Engineer: The site on this PqqD family protein combines an exposed strand edge, a hydrophobic patch and scattered acidic side chains. How does a small binder satisfy backbone hydrogen bonds, greasy surface and charge all at once?

The target sequence is: MDTQPRSSLDFSVIVVPSPEVLAQELDGEAVLLNLDSECYFGLDDVGTRVWQHLLEHRRLERVCEEMRKEYEVDESSLRADILRLVEELIEAGIVTIEADSANDAGDS

The starting 83-residue minibinder is: SRFRVVAQRLIREDGLVTGDFEVKPYDPEEEVTEEEVRKAVEKTLLALVLMAERQGYLVEYSDFEIDEDDISRGTMWMRIVKQ

The two are predicted to dock like this:
């Protein structure tokens, strides 16, 4: 029963790169390009690490856990920064989110 | 770095790819300097050039221009030719 899109992002979601996104990394900083929307998004070094963990783990909870292993940072601040970045990536069409169930009911 | 490049409206017409950019600090209380903007945009544009080359295009030229009234914003472009 898919009646409406999720309006709030939480750490149980799975984040999936859009299939038309290209990435190019220079000196530890990534540029992401969505070929369909023709939008691009540049990341700094920390944002690039978040992106790399998103590609590997997909779940935001796991992304946060991995970032905390690499950086000494307050967890609540890190979680807020990750959510803000992911919201911007969704707005740019770079990623989409899926419900945390294994497979959704509609695939078209 | 304490900022990110956000670009809008990457338009491709007759081999000319153009887009507007904005360099935003992660900390909204900070201001970017022109030097920081130039470095961020140069890196972003180089990445886009490399992407085009990986897709089989020749990039004949690329450049960018920072707005006179807002150093955090501007326009970038590159001319591509399919080989």
């Amino acid at each position: 029963m898919d009646t409406q899109p999720r309006s709030s992002l939480d750490f149980s979601v799975i984040v999936v790169p859009s299939p038309e996104v290209l990435a190019q990394e220079l000196d530890g900083e990534a540029v992401l390009l969505n070929l369909d929307s023709e939008c691009y998004f540049g990341l700094d070094d920390v944002g690039t690490r978040v992106w790399q963990h998103l590609l590997e783990h997909r779940r935001l909870e796991r992304v946060c856990e991995e970032m905390r292993k690499e950086y000494e940072v307050d967890e609540s601040s890190l979680r807020a920064d990750i959510l803000r970045l992911v919201e911007e990536l969704i707005e740019a069409g770079i990623v989409t989110i899926e419900a945390d169930s294994a497979n959704d009911a509609g695939d078209s | 770095s304490r900022f990110r490049v956000v670009a809008q409206r990457l338009i491709r017409e007759d081999g000319l790819v153009t887009g507007d950019f904005e360099v935003k600090p992660y900390d909204p209380e900070e201001e970017v300097t022109e030097e920081e903007v130039r470095k961020a945009v140069e890196k972003t544009l180089l990445a886009l050039v490399l992407m085009a080359e990986r897709q089989g295009y020749l990039v004949e030229y690329s450049d960018f221009e920072i707005d006179e009234d807002d150093i955090s914003r501007g326009t970038m472009w590159m001319r591509i030719v399919k080989q």

Analyst: The binder's first strand pairs with the target's Glu38, Tyr40 and Gly42, while its helix covers the target's Leu22, Gln24, Leu26, Val31 and Leu33. All structures and outcomes here are computed, and none is measured. Each mutant is compared with the template, the best design so far.

Engineer: The binder's helical Ala47 rests against the target's Gln24 and Val31. What does A47N do?

Analyst: It ranks about the same, so the template stays. Asn47 hydrogen-bonds to the backbone of the target's Leu26 and Glu29, but the binder's Leu50 loses contact with Leu26. Gain and loss may cancel.

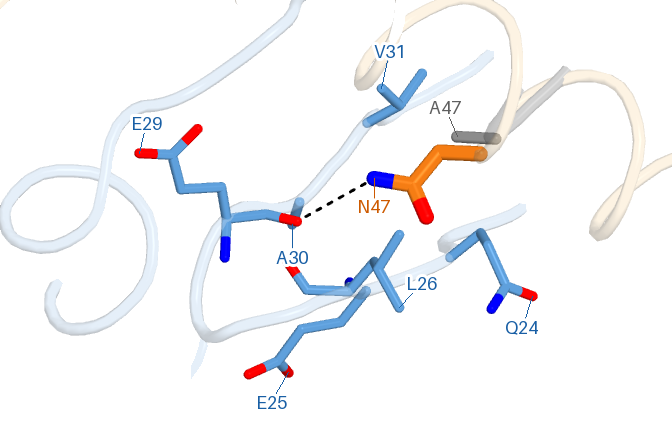
A47N near the target's Gln24, Leu26, Glu29 and Val31, with the old side chain gray, the new one orange and target residues blue. In every panel, a dashed line is a polar contact in that particular model; the text goes by what most predictions agree on, which may be fewer bonds.

Engineer: Further along the helix, Met51 touches the target's Leu22, Ala23, Gln24, Val31 and Leu33. What about M51I?

Analyst: The modelled interface improves, and this becomes the template. Ile51 keeps Leu22, Gln24 and Leu33, while the binder's Arg4 and Tyr26 let go of the target's Phe41 and Asp44. Those losses don't explain a gain, but a less flexible hydrophobic side chain may cost less to fix in place.

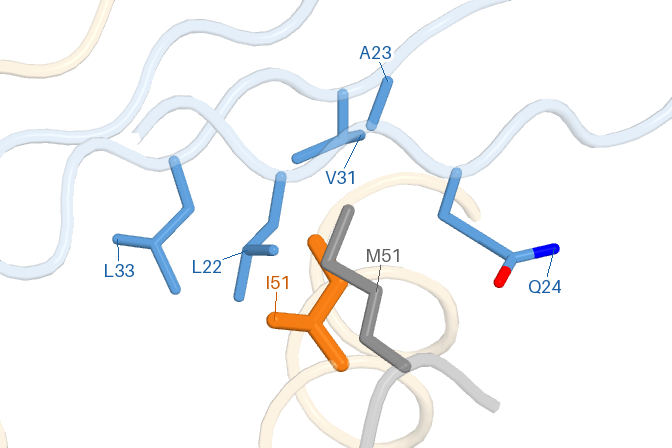
M51I beside the target's Leu22, Gln24, Val31 and Leu33.

Engineer: The binder's Ala47 now touches the target's Gln24, Leu26 and Val31. How does A47V fare?

Analyst: It ranks worse and is dropped. No reliable bound arrangement emerges. Valine branches right next to the backbone, which probably crowds this spot and also suits a helix less well.

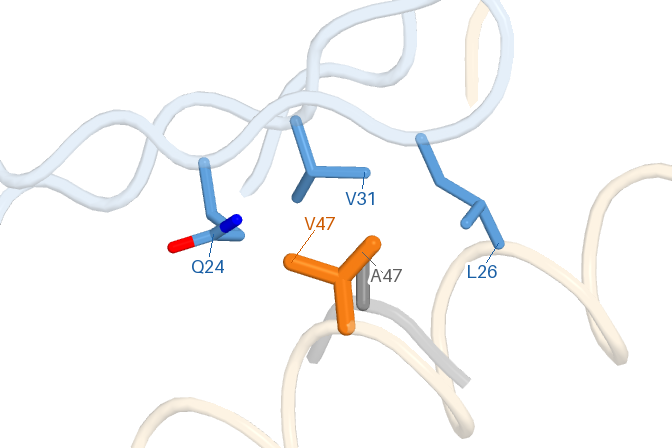
A47V among the target's Gln24, Leu26 and Val31.

Engineer: And T44N? The binder's Thr44, also in the helix, lies on the target's Val31 and Tyr40.

Analyst: The predicted effect is neutral, and the template is unchanged. Asn44 keeps both contacts and adds a hydrogen bond to Tyr40, which may only repay the cost of taking an amide out of water.

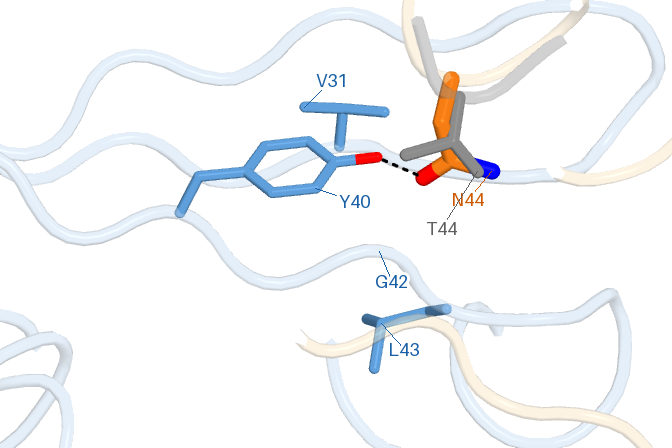
T44N next to the target's Val31 and Tyr40.

Engineer: In the binder's first strand, Val5 lies against the target's Gly42 and pairs with its backbone, while Gln8 grazes Tyr40. What do V5T and Q8Y do together?

Analyst: The mutant ranks level with the template and isn't kept. Thr5 retains the backbone bond but loses the packing, and Tyr8 only skims the target's Glu38, Cys39 and Tyr40. The strand pairing survives, which may be why little changes.

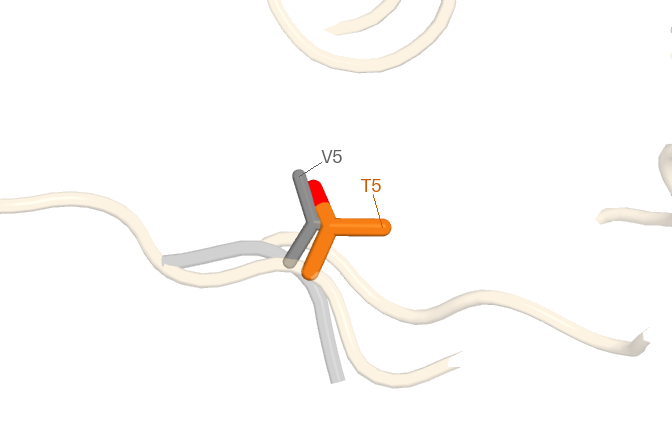
V5T, with the old binder laid onto the new pose and no target residue close enough to draw.

Engineer: The binder's Leu10 pairs with the backbone of the target's Glu38 and touches Leu33, Glu38 and Tyr40. What happens with L10T?

Analyst: It is expected neither to help nor to hurt, so leucine stays. Thr10 has no lasting contact with the target, suggesting that this template depends little on that end of the strand.

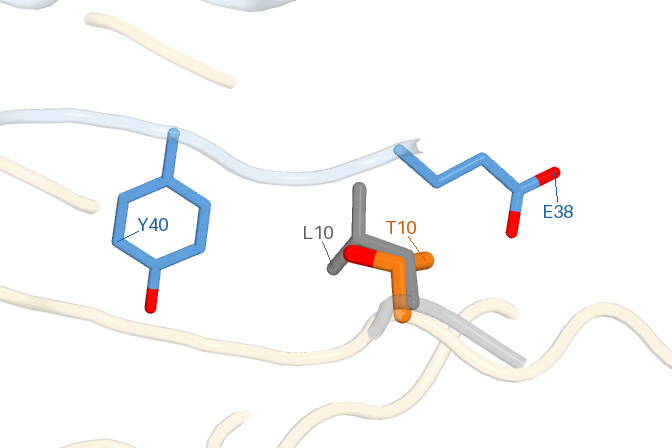
L10T near the target's Glu38 and Tyr40, with the old binder laid onto the new pose.

Engineer: The binder's helical Arg54 hydrogen-bonds to the target's Gln24. What about R54Q?

Analyst: The ranking holds steady, and so does the template. Gln54 also bonds to Gln24, so the positive charge appears dispensable with this neutral partner.

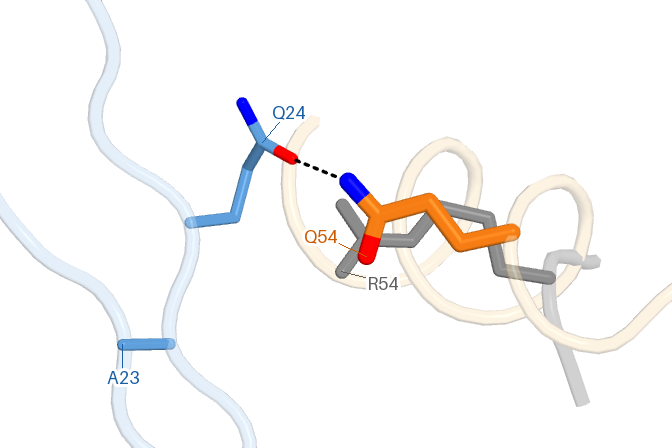
R54Q beside the target's Ala23 and Gln24.

Engineer: Back at the binder's Ala47, against the target's Gln24, Leu26 and Val31, what does A47W give?

Analyst: The predicted effect is negative, and alanine stays. As with valine, the binder finds no dependable placement. The indole is probably too bulky, whereas the slimmer, polar asparagine could reach the target's backbone.

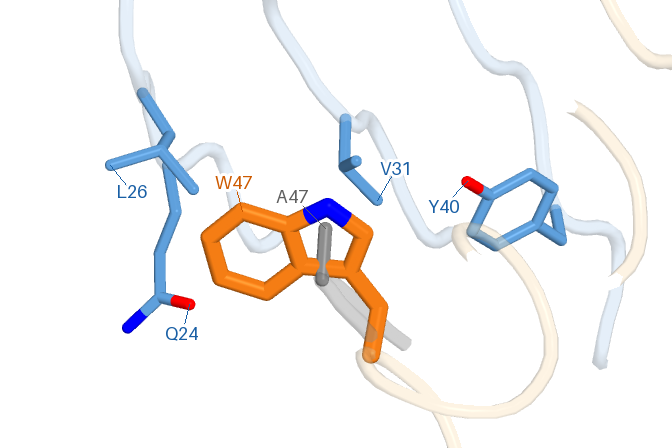
A47W with the target's Gln24, Leu26, Val31 and Tyr40.

Engineer: How about L10M, replacing the binder's leucine that meets the target's Leu33, Glu38 and Tyr40?

Analyst: It ranks much the same and isn't adopted. Met10 merely brushes Glu38, while the binder's Arg4 regains the target's Phe41. Again, this template seems able to spare the leucine's contacts.

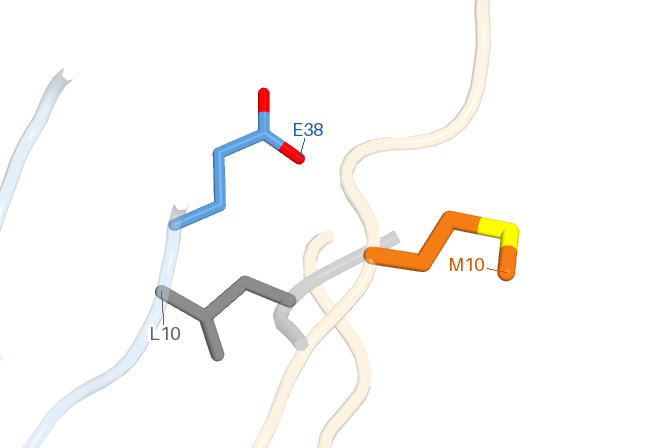
L10M near the target's Glu38, with the old binder laid onto the new pose.

Engineer: The binder's Gln8 has only a faint contact with the target's Tyr40. What does Q8E do?

Analyst: The modelled interface is no better or worse, so the template stands. Glu8 stays at the fringe of the target's Glu38 and Cys39, probably too exposed to water for its charge to matter.

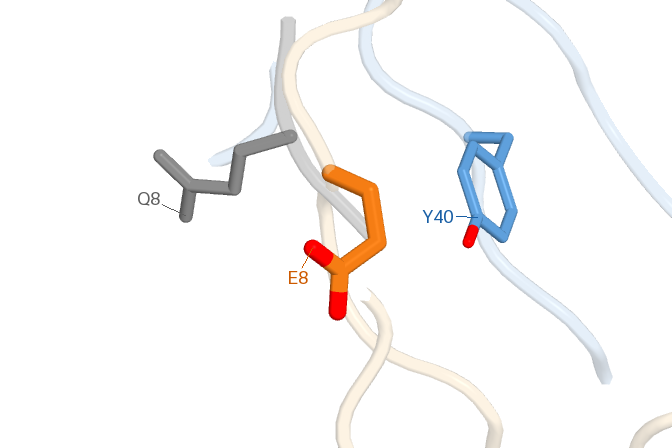
Q8E near the target's Tyr40, with the old binder laid onto the new pose.

Engineer: In the binder's helix, Ile51 covers the target's Leu22, Gln24 and Leu33, and Gln55 touches Leu22. What about I51R with Q55F?

Analyst: That mutant ranks far worse and is discarded. It has no trustworthy docked structure. Burying arginine's charge among leucines is a plausible cause, but the phenylalanine could contribute too.

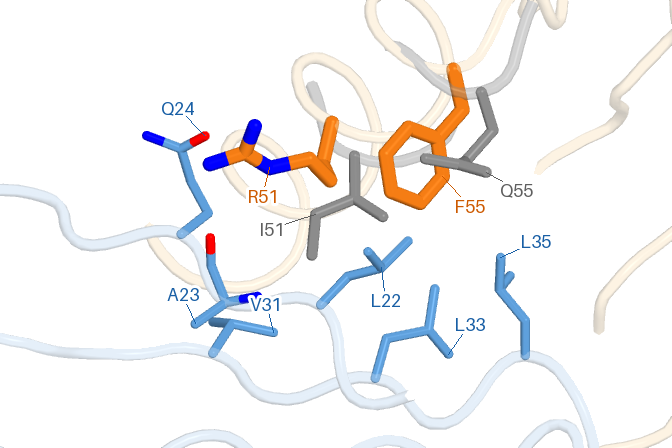
I51R and Q55F laid onto the earlier design's pose, near the target's Leu22, Gln24 and Leu33.

Engineer: The binder's loop residue Tyr26 touches the target's Asp81, and Thr44 still lies on Val31 and Tyr40. What comes of Y26W with T44N?

Analyst: The predicted effect is strongly positive, and both mutations enter the template. Trp26 lies against the target's Asp44, Gly47, Asp81 and Leu85, hydrogen-bonds to Asp44, and uses its backbone to bond with Arg84. Asn44 keeps threonine's partners. Since T44N alone was neutral, tryptophan probably supplies the gain, its broad ring bridging two target helices, though the mutations may cooperate.

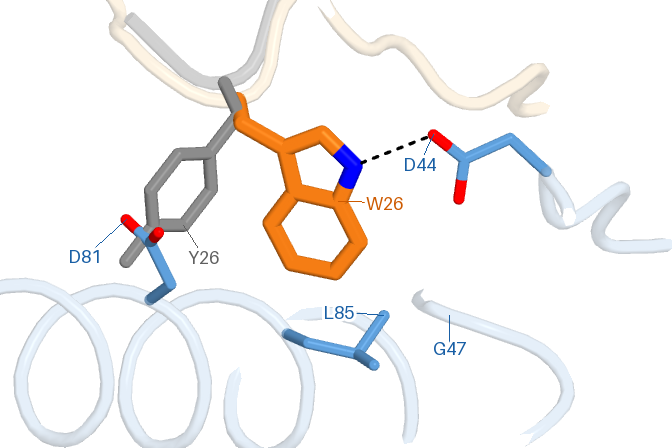
Y26W with the target's Asp44, Gly47, Asp81 and Leu85, the old binder laid onto the new pose.

Engineer: The binder's Gln8 now just grazes the target's Cys39. What does Q8Y do alone?

Analyst: It is expected to hurt, so glutamine stays. Tyr8 lies against the target's Tyr40 and pairs with its backbone, which doesn't explain the decline. The mutation was tolerated alongside V5T on the earlier template, so context seems to matter.

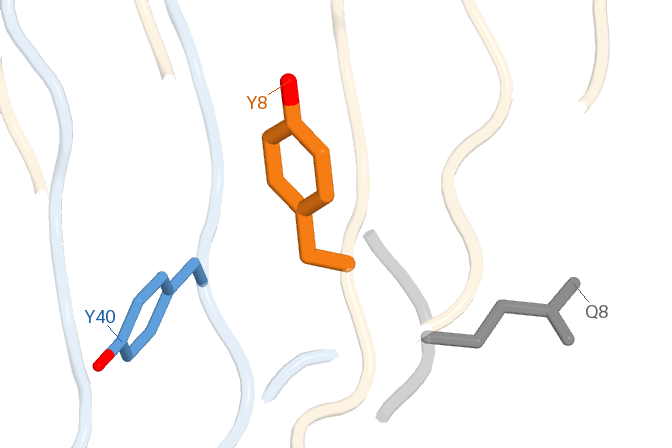
Q8Y beside the target's Tyr40.

Engineer: The binder's Leu10 pairs with the target's Glu38 and touches Tyr40, while Asn44 sits on Val31 and Tyr40. How do L10N and N44Q fare?

Analyst: The modelled interface deteriorates sharply, and neither is kept. Asn10 loses the backbone bond, Gln44 trades the target's Tyr40 for Gly42, and the binder's Lys24 loses its salt bridge to the target's Glu88. Uncovering Tyr40 from both sides may be costly, but the blame can't be divided.

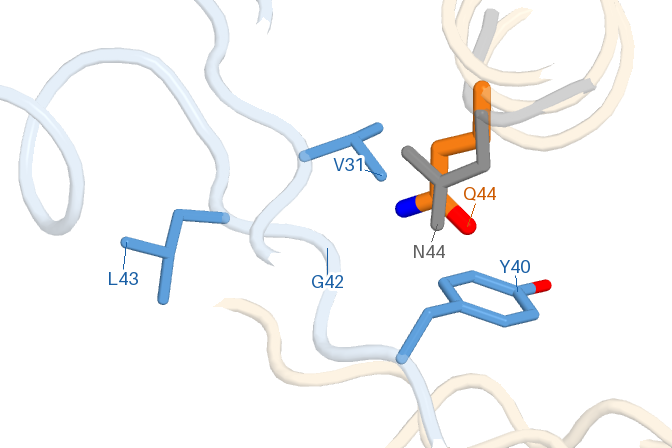
N44Q near the target's Val31, Tyr40 and Gly42.

Engineer: Pro28, in the binder's loop, is only marginally in contact with the target's Arg84. What about P28K?

Analyst: It ranks far worse, so proline remains. Lys28 makes no stable contact, the binder's Trp26 loses its hydrogen bonds to the target's Asp44 and Arg84, and the Lys24 bridge to Glu88 goes too. Proline's rigid ring probably holds the loop in shape.

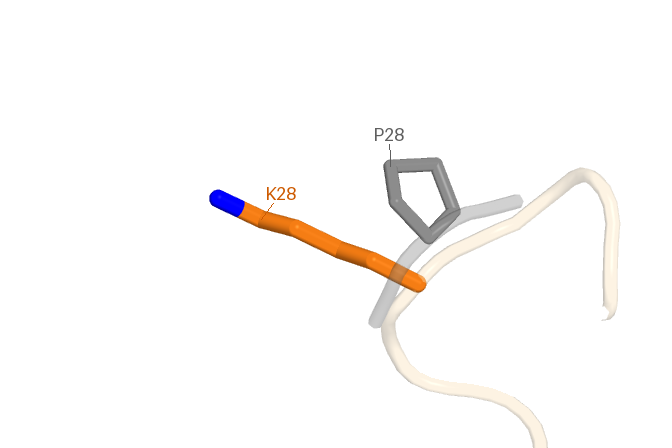
P28K, with the old binder laid onto the new pose and no target residue near enough to draw.

Engineer: And L10G, where the binder's leucine pairs with the target's Glu38 and rests on Tyr40?

Analyst: The predicted effect is negative, and it is set aside. Gly10 hardly reaches Glu38, and the binder's Trp26 loses its bond to the target's Arg84. Threonine and methionine gave up similar contacts harmlessly on the earlier template, so glycine may be loosening the strand itself, or this template may be more sensitive.

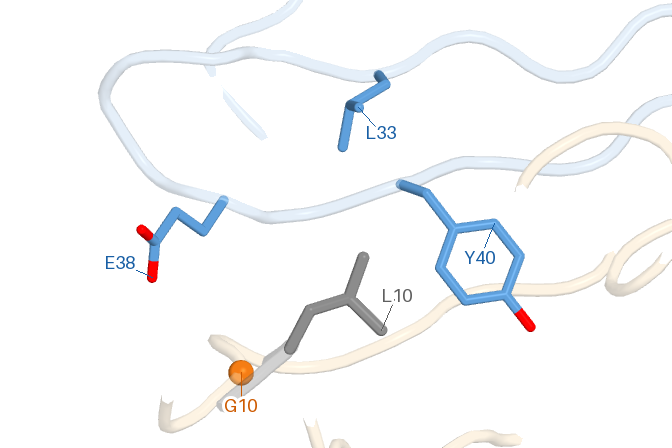
L10G near the target's Leu33, Glu38 and Tyr40.

Engineer: Next door, the binder's Arg9 only skims the target's Glu38 and Cys39. What does R9I do?

Analyst: The modelled interface improves greatly, making this the new template. Ile9 takes over from Leu10, pairing with the backbone of the target's Glu38 and lying against Glu38 and Tyr40. The binder's Gln8 now bonds to the Glu38 backbone, and Arg2 forms a salt bridge with the target's Asp44. Isoleucine favors strands, so it probably settles this edge while covering the tyrosine.

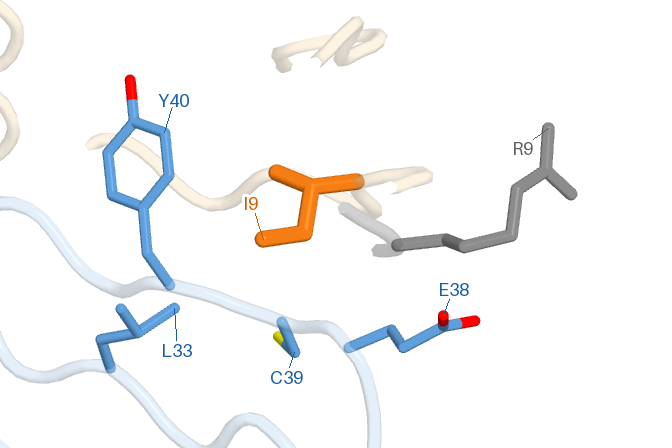
R9I with the target's Leu33, Glu38, Cys39 and Tyr40.

Engineer: The binder's Gln8 bonds to the backbone of the target's Ser37 and Glu38. Its helical Lys43 lies on Leu26 and forms a salt bridge with Glu29. What about Q8R with K43E?

Analyst: The pair is expected to hurt badly and isn't kept. Arg8 loses those hydrogen bonds, Glu43 puts negative charge beside the target's Glu29, and the binder's Arg2 leaves the target's Asp44 and Val46. Repulsion and lost bonds could both contribute, as neither mutation is tested alone.

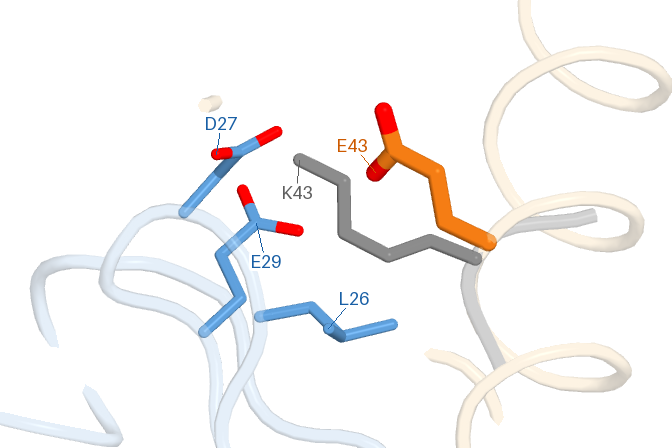
K43E near the target's Leu26, Asp27 and Glu29.

Engineer: Which design is best overall?

Analyst: The one carrying R9I, Y26W, T44N and M51I. It ranks far better than the start, with a confidently predicted interface.

Its sequence is: SRFRVVAQILIREDGLVTGDFEVKPWDPEEEVTEEEVRKAVEKNLLALVLIAERQGYLVEYSDFEIDEDDISRGTMWMRIVKQ

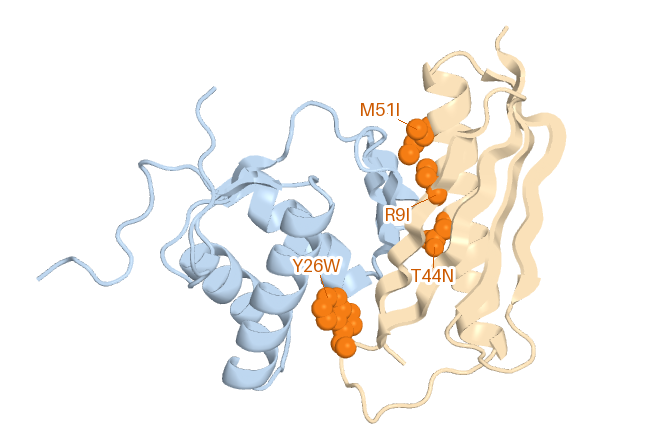
The final complex, with the target pale blue, the binder pale orange and side chains that differ from the start as orange spheres.

Engineer: So what does this target want from a binder?

Analyst: The predictions favor a strand paired with the target's Glu38, Tyr40 and Gly42, with isoleucine at binder position 9 covering Tyr40 and glutamine retained at 8. They favor a loop with tryptophan at 26, reaching the target's Asp44 and Leu85, and proline at 28.

In the binder's helix, they favor isoleucine at 51 against the target's Leu22 and Leu33, alanine or asparagine at 47, threonine or asparagine at 44, and a hydrogen-bonding side chain at 54. The best model also sets the binder's Arg2, Arg4, Lys24 and Lys43 opposite target acids.

They argue against branched or bulky residues at binder position 47, tyrosine at 8, glycine at 10 and lysine at 28. On the weaker evidence of paired mutations, they also disfavor charge at 51, an acid at 43, and asparagine at 10 combined with glutamine at 44.